# Tuning an antibody Fv against a bacterial Fido domain-containing protein

The target is a bacterial Fido domain-containing protein: MKRTQNNSFDSQQVLSVIEQYSTALDLLDAYDHQTMKRPKGNEAAYVLTYEECMHVIACMRFGKESDLFGKEKDDSFKGSIGNIYQSFAGMEVYPTLEEKAAHLLYFVTKNHSFFDGNKRIAAAMFLYFLDKNGALFANGQKTIDDHTLVALTIMIAESRPDEMEMMITVVMNCMK

The starting Fv, with each chain numbered sequentially: VH: QVQLQESGPGLVKPSETLSLTCTVSGFSIDYELLHWVRQAPGKGLEWLGVILVYGKTNYNTPFTSRLTISVDTSKNQFSLKLSSVTAADTAVYYCARQLLSPLDHWGQGTLVTVSS VL: EIVLTQSPDFQSVTPKEKVTITCRASQSVKKFLHWYQQKPDQSPKLLIKHATELNSGIPSRFSGSGSGTDFTLTINSLEAEDAATYYCQQSYSEVFTFGQGTKLEIK

Folding the sequences together gives this model.
């Protein structure tokens, strides 16, 4: 096999690399043009309760340095859990596992229901919901990797309220 | 401590637009289902409409041409505008939150009188 | 439009009596039927959700039953504070409707 000593850049080689990421580039284009679509979803059989979520949060708080972690400011956390099961006209507002999970992440992050720990609790509730529905892994791989979940949670926290629909859509597109 | 409170003019002239605001606390209105209901003096409850997630609205049939419900998420407020009012629009106006299916929290109501 | 018809329109009752109020829907609303209490000059208060489920903080003397088209609100031992107007409401259609109301007064 010949080795080249020339550092010249081959434009065909660059295009080949870029084409390997065509799906990601198409998604960025759809994001920029507000045409990103929600993927088709799966059924969610397990119904979360406020009480079990507070138990999980209590376990997370045990041994933490912050006295305020997981302490509720108001009643909005109960609303965040209940709202993923919201219905209108006899129909679920969020009919799929992926829609419920994405909205749970969004609601818990944006409601800011706790004096401390809101983003960590939001990520934990998202993962707990996926696990209880048998969806934490798909085909032996995590449905969402750790760095992606962190990035999405921060993205939601920094978003404006009028960006909600796009934030949900991005979260759903990041789930395998 | 979920609270809703209606505000706006108590008197509106016929043919003008009735405009009310509901200020909410104890929850964010970004993704709540928020309703307007009214009650004419001595009469029953009449559902007007709802604002759904992502700003979609659904109105009771007699009001589809006159009613606008909108939200201002920065102020945690949602509003009602009812155009071309008559004396028949005199009522106590309530805002209410839907959780799951029922209207679980209601404002205290505000009387709007339509009179010259 | 789903019409909800309550019966009776009005009832004068003695304390400690059992009171029954009915609500009939013009078509099935499954379990998407709720009951509210409204005292004079007050806003409505949710009593029963999804036909049978007692709302948090509501006294156990209140109960609801039924599904489909026929629903009942029961007050098993009426107290003086229960004097109010009672409404059923359906959330099954895209247009919510209320019954015409049942006014209970104390003798």
């Amino acid at each position: 096999m010949k080795r080249t000593q020339n550092n010249s850049f081959d434009s065909q080689q660059v295009l080949s690399v870029i084409e390997q990421y065509s799906t990601a580039l198409d998604l960025l284009d759809a994001y920029d043009h507000q045409t990103m679509k929600r993927p088709k979803g799966n059924e969610a059989a397990y119904v979360l309760t406020y009480e079990e979520c507070m138990h999980v949060i209590a376990c997370m708080r045990f041994g933490k340095e912050s006295d305020l972690f997981g302490k509720e400011k108001d009643d909005s956390f109960k609303g965040s859990i209940g709202n993923i099961y919201q219905s209108f006209a006899g129909m679920e507002v969020y009919p799929t596992l992926e829609e419920k999970a994405a909205h749970l992440l969004y609601f818990v992050t944006k409601n800011h229901s706790f004096f401390d720990g809101n983003k960590r609790i939001a990520a934990a509730m998202f993962l707990y919901f996926l696990d209880k529905n048998g969806a934490l892994f798909a085909n032996g791989q995590k449905t969402i990797d750790d760095h992606t979940l962190v990035a999405l949670t921060i993205m939601i926290a920094e978003s404006r309220p009028d960006e909600m629909e796009m934030m949900i859509t991005v979260v759903m597109n990041c789930m395998k | 401590q979920v609270q809703l409170q209606e505000s706006g003019p108590g008197l509106v002239k016929p043919s003008e637009t009735l405009s009310l605001t509901c200020t909410v606390s104890g929850f964010s209105i970004d993704y709540e289902l928020l309703h307007w209901v009214r009650q004419a003096p001595g009469k029953g409850l009449e559902w007007l409409g709802v604002i759904l997630v992502y700003g979609k609205t659904n109105y009771n049939t007699p009001f589809t041409s006159r009613l606008t419900i909108s939200v201002d998420t920065s102020k945690n407020q949602f509003s009602l505008k009812l155009s071309s009012v008559t004396a028949a629009d005199t009522a106590v106006y309530y805002c209410a939150r839907q959780l799951l299916s029922p209207l679980d929290h209601w404002g205290q109501g505000t009387l709007v009188t339509v009179s010259s | 439009e789903i019409v909800l018809t309550q019966s009776p329109d009005f009832q004068s009752v003695t304390p400690k009596e059992k009171v029954t109020i009915t609500c009939r829907a013009s078509q099935s609303v499954k379990k998407f039927l709720h009951w509210y209490q409204q005292k004079p000059d007050q806003s409505p208060k949710l009593l029963i959700k999804h036909a049978t489920e007692l709302n948090s903080g509501i006294p156990s003397r209140f109960s609801g039953s039924g599904s489909g088209t026929d629903f009942t609100l029961t007050i098993n031992s009426l107290e003086a504070e229960d004097a109010a107007t009672y409404y059923c409401q359906q959330s099954y259609s895209e247009v919510f409707t209320f019954g015409q109301g049942t006014k209970l007064e104390i003798k």

Every structure and effect on binding described here comes from computation, not experiment.

## The light chain and heavy CDR-H2

Trial 1 makes light F32Y, where the phenylalanine rests against target Gly90. Introduced into the binder, it gives a predicted affinity that is essentially conserved, so the starting design remains the baseline. Tyrosine makes the same contact, and its hydroxyl apparently adds little.

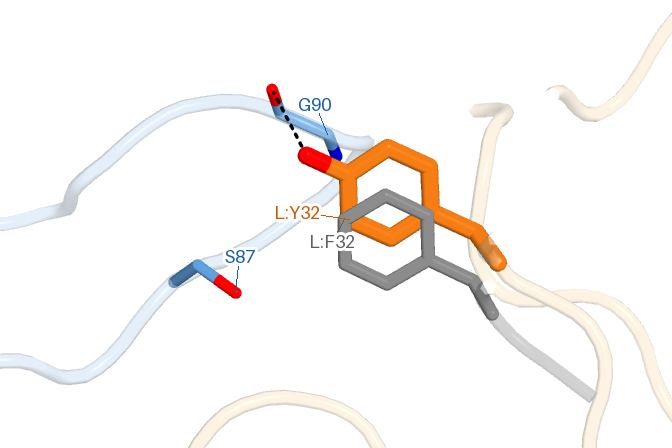
Light F32Y near target Ser87 and Gly90, with the old side chain gray, the new one orange and target residues blue. Only one of the repeated predictions is pictured each time, with dashes for its possible hydrogen bonds; some don't hold up in repeat predictions, and the text doesn't count them.

Trial 2 is heavy Y54W. The tyrosine hydrogen-bonds to target Arg38 and His103 and packs against Arg38, Met164 and Glu165. Note that this substitution is expected to weaken the complex greatly, and it is dropped. No reliable pose emerges; plausibly the larger ring cannot reproduce the hydroxyl's bonds.

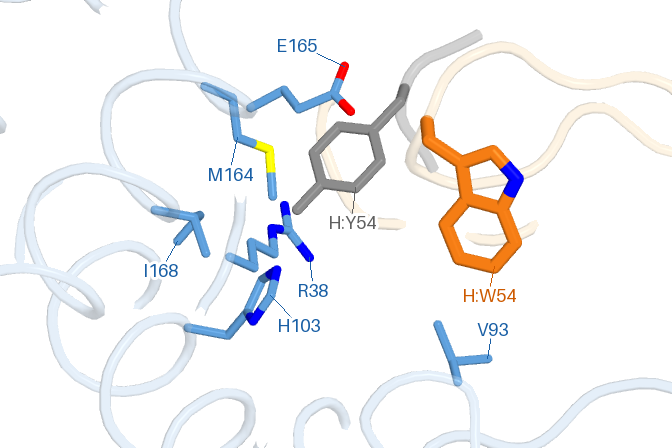
Heavy Y54W laid onto the earlier pose, among target Arg38, His103, Met164 and Glu165.

Trial 3 replaces the same tyrosine through heavy Y54R. Here's what that does: it sharply lowers predicted affinity, so tyrosine stays. Again the binder cannot be placed with confidence, though a positive charge beside target Arg38 may be unwelcome.

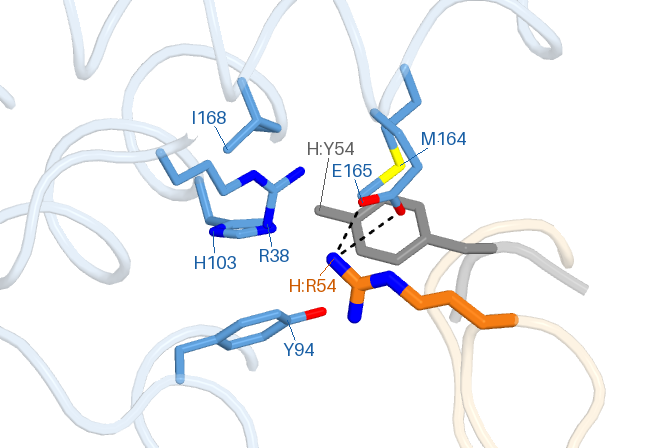
Heavy Y54R with target Arg38, His103, Met164 and Glu165.

## Around target Tyr106 and the Phe88 loop

Trial 4 pairs heavy D30E with heavy N58Y. The aspartate only grazes target Pro161 and Met164, as the asparagine does target Phe88. For this variant, predicted affinity improves, and it becomes the baseline.

Heavy Glu30 hydrogen-bonds to target Tyr106 and lies against Pro161 and Met164, while heavy Tyr58 packs against target Phe88. Heavy Tyr31 loses its packing with target Asn111. Longer side chains probably close gaps, but neither substitution can be credited alone.

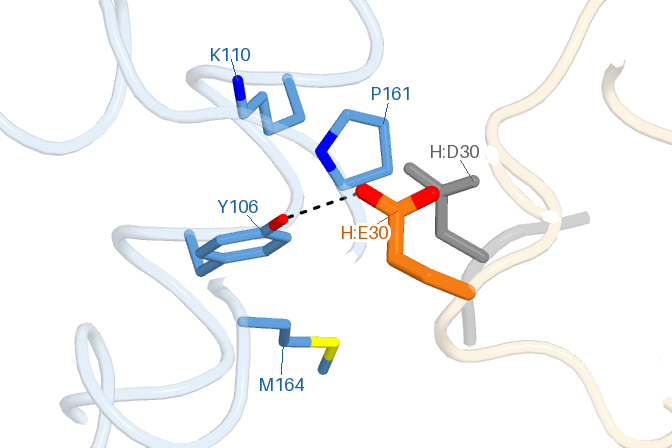
Heavy D30E with target Tyr106, Lys110, Pro161 and Met164.

Trial 5, light E94K, reverses the charge of a residue touching target Phe88. It gives a modelled affinity that is about the same, and is not kept. Lysine also touches that ring, suggesting that the side chain's carbon stem matters more than its charge.

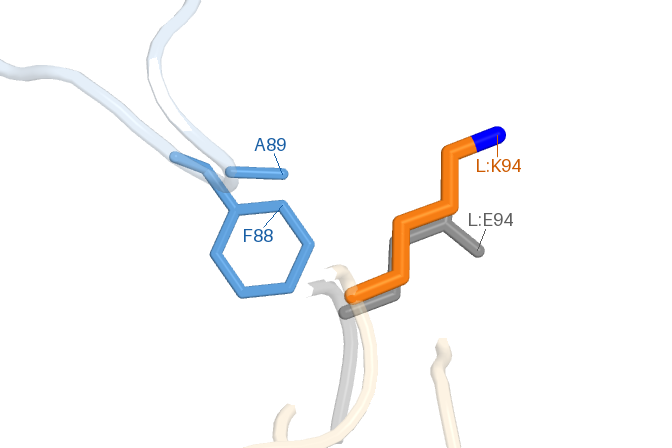
Light E94K beside target Phe88 and Ala89.

Trial 6 combines heavy L33Q, Y54K and L100H. Heavy Leu33 contacts target Gln86 and Phe88, and heavy Tyr54 bonds to target Arg38 and His103. Heavy Leu100 leans on target Tyr85 while its backbone bonds to Gln86 and Ser87. The combination is expected to weaken the complex and is discarded.

Heavy Gln33 gains a bond to the target Ser87 backbone but leaves Phe88, and heavy His100 adds one to the target Gly82 backbone. Heavy Lys54 forms a salt bridge with target Glu165, but the tyrosine's hydrogen bonds disappear, as do those from heavy Glu30 and Tyr31. The new polar contacts seemingly fail to repay these losses.

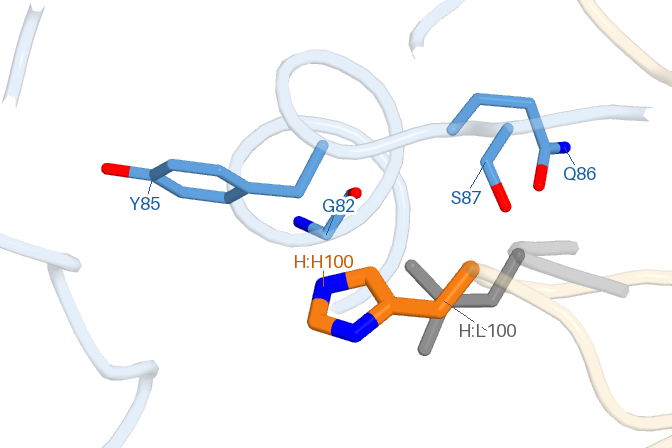
Heavy L100H with target Gly82, Tyr85, Gln86 and Ser87.

## Heavy CDR-H1 against the target helices

Trial 7 makes heavy Y31F and Y54A. Heavy Tyr31 packs against target Tyr106, Phe107 and Met164 and hydrogen-bonds to Asn111, while heavy Tyr54 holds target Arg38 and His103. For this variant, computed affinity declines steeply, and the baseline stands.

Heavy Phe31 packs more widely and gains a backbone bond to target Asn83, but loses the Asn111 bond. Heavy Ala54 scarcely reaches target Glu165. Either substitution could account for the decline.

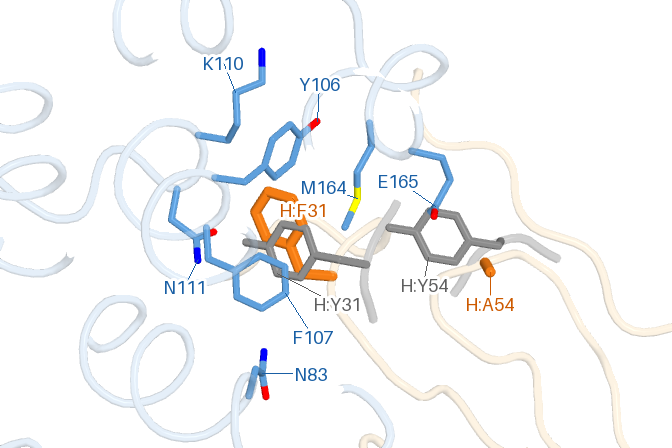
Heavy Y31F and Y54A with target Tyr106, Phe107, Asn111, Met164 and Glu165.

Trial 8 changes only heavy Tyr31, the partner of target Asn111, through Y31M. Here's the effect: it raises predicted affinity, and is carried forward. Methionine lies along target Tyr106, Phe107, Lys110 and Asn111, and its backbone bonds to Asn83. A flexible chain may fit this helical surface better than a rigid ring, even without the Asn111 bond or the Met164 contact.

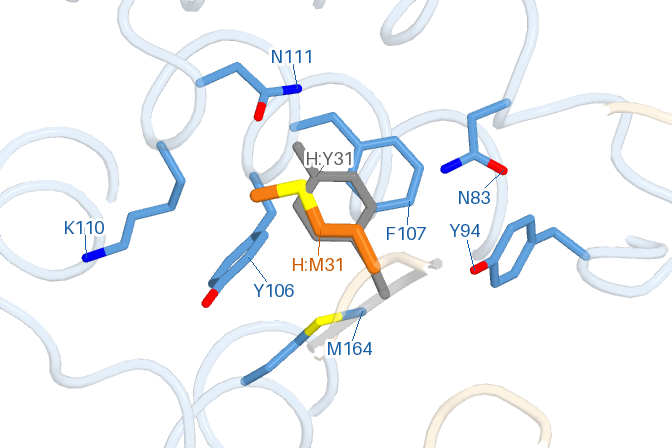
Heavy Y31M with target Asn83, Tyr106, Phe107, Lys110 and Asn111.

## The CDR3 loops along target Gln86 to Gly90

Trial 9, light F96W, enlarges a ring that touches target Phe88. Introduced into the binder, it leaves predicted affinity roughly conserved and is not adopted. Tryptophan keeps the contact, but light Glu94 loses its own, and heavy Leu100 loses its backbone bond to target Ser87. Any gain from size may be cancelled by these shifts.

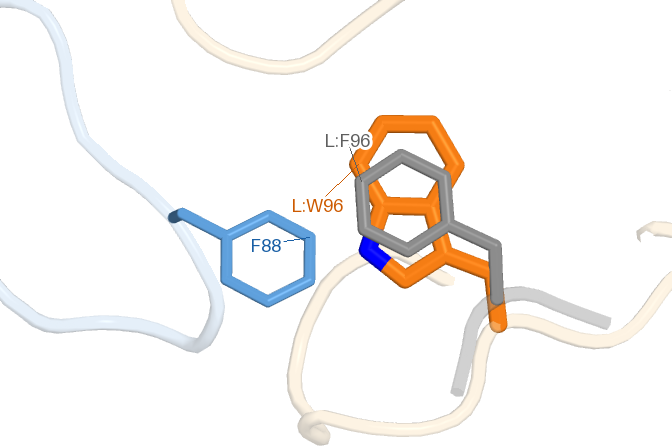
Light F96W beside target Phe88.

Trial 10 combines heavy V53F, heavy L100M and light F32D. The original residues touch target Tyr94, Tyr85 and Gly90 respectively, and the leucine's backbone bonds to Gln86 and Ser87. Note that this set is expected to weaken the complex severely, so none of it is kept. With no dependable pose, contacts cannot tell us which substitution is responsible.

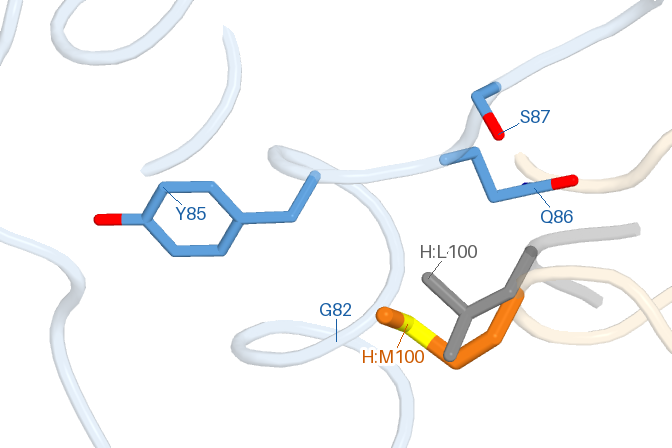
Heavy L100M with target Gly82, Tyr85, Gln86 and Ser87.

Trial 11 is heavy Q98Y. The glutamine's backbone bonds to target Gln86, and its side chain to the target Ser87 backbone. Here's what tyrosine does: it lowers predicted affinity drastically, so glutamine stays. The pose is uncertain, but a bulky ring probably cannot replace an amide sitting so close to the target's main chain.

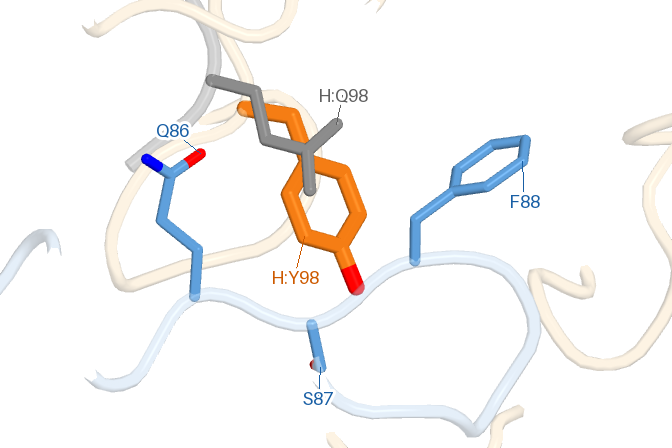
Heavy Q98Y with target Gln86, Ser87 and Phe88.

## Across the CDR1 loops and CDR-H3

Trial 12 brings together heavy S28F, heavy S101A and light F32Y. Heavy Ser28 just brushes target Asn111, heavy Ser101 hydrogen-bonds to target Ser87, and light Phe32 covers target Gly90. For this variant, predicted affinity improves, and all three enter the baseline.

The contacts offer no clear explanation. Heavy Phe28 only skims target Lys110 and Asn111, heavy Ala101 makes no lasting contact, and light Tyr32, neutral alone in trial 1, still covers target Gly90. Heavy Glu30 loses its bond to target Tyr106, and heavy Leu100 lets go of target Tyr85 and Ser87. However, heavy Leu99 and Leu100 now meet target Gly79 and Gly82, so CDR-H3 may sit better against that helix.

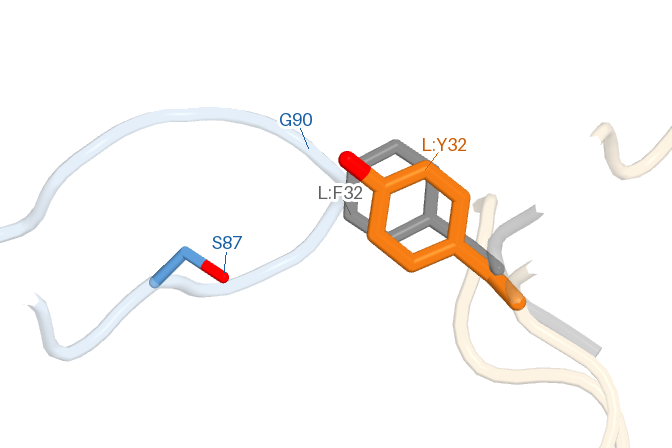
Light F32Y with target Ser87 and Gly90.

Trial 13 makes heavy F28K, M31F and L99E. Heavy Phe28 hardly contacts the target, while heavy Met31 packs against target Tyr106, Phe107 and Lys110, and heavy Leu99 against target Gly79 and Asn83. Together they give a modelled affinity that is compromised, and are set aside.

Heavy Lys28 reaches target Lys110. Heavy Phe31 adds target Asn111 and Met164 but loses its backbone bond to Asn83, which now bonds to heavy Glu32. Heavy Glu99 keeps only its backbone bond to target Gln86, so lost hydrophobic packing may contribute.

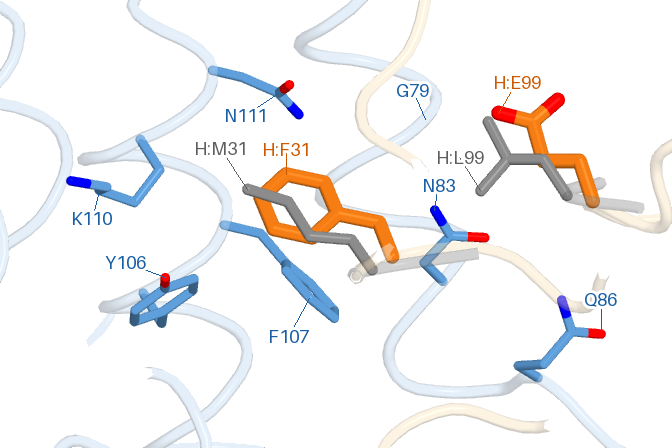
Heavy M31F and L99E with target Gly79, Asn83, Gln86, Tyr106 and Phe107.

Trial 14 isolates heavy M31F, replacing the methionine on target Tyr106, Phe107 and Lys110. It is expected to weaken the complex greatly, so methionine remains. Phenylalanine keeps those contacts and the Asn83 bond and adds Asn111 and Met164, yet heavy Leu99 lifts off target Gly79. The ring may prop the binder away from the surface, consistent with methionine also outperforming tyrosine.

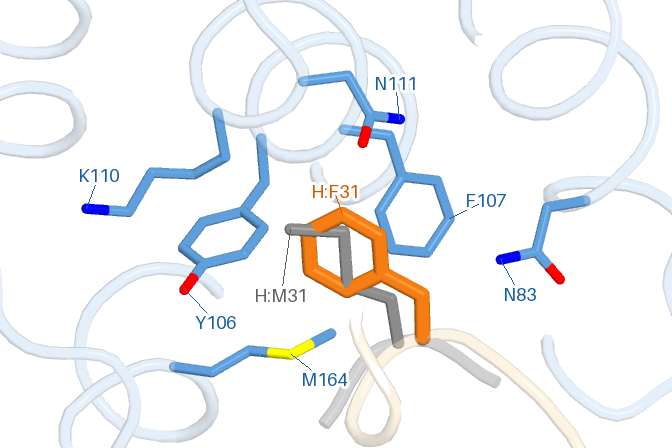
Heavy M31F with target Asn83, Tyr106, Phe107, Lys110, Asn111 and Met164.

## The whole interface

The best design comes from trial 12 and is predicted to bind far better than the start, with a confidently modelled interface. It carries heavy S28F, D30E, Y31M, N58Y and S101A, plus light F32Y.

Its sequence: VH: QVQLQESGPGLVKPSETLSLTCTVSGFFIEMELLHWVRQAPGKGLEWLGVILVYGKTYYNTPFTSRLTISVDTSKNQFSLKLSSVTAADTAVYYCARQLLAPLDHWGQGTLVTVSS VL: EIVLTQSPDFQSVTPKEKVTITCRASQSVKKYLHWYQQKPDQSPKLLIKHATELNSGIPSRFSGSGSGTDFTLTINSLEAEDAATYYCQQSYSEVFTFGQGTKLEIK

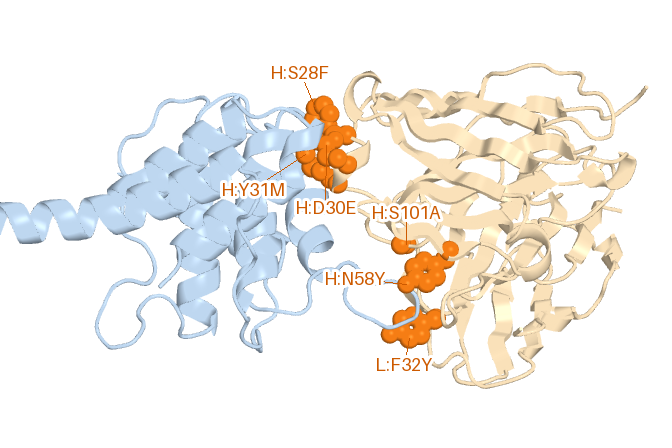
The final complex, with the target pale blue, the binder pale orange and side chains that differ from the start as orange spheres.

The predictions favor two polar anchors: heavy Tyr54 for target Arg38 and His103, and heavy Gln98 for target Gln86 and Ser87. Against target Tyr106 and Phe107, they prefer flexible, hydrophobic heavy Met31.

They also favor surrounding target Phe88 with largely nonpolar side chains: heavy Leu33, Val50, Leu52 and Tyr58, and light Phe96. Heavy Glu30 by target Pro161, and heavy Leu99 and Leu100 over the target's helical glycines, look useful but were varied only in combinations. Light 32 and 96 each tolerate a different aromatic, and light 94 accepts either charge.

On these predictions, avoid replacing heavy Tyr54, putting rings at heavy 31 or 98, or assuming that extra contacts mean tighter binding.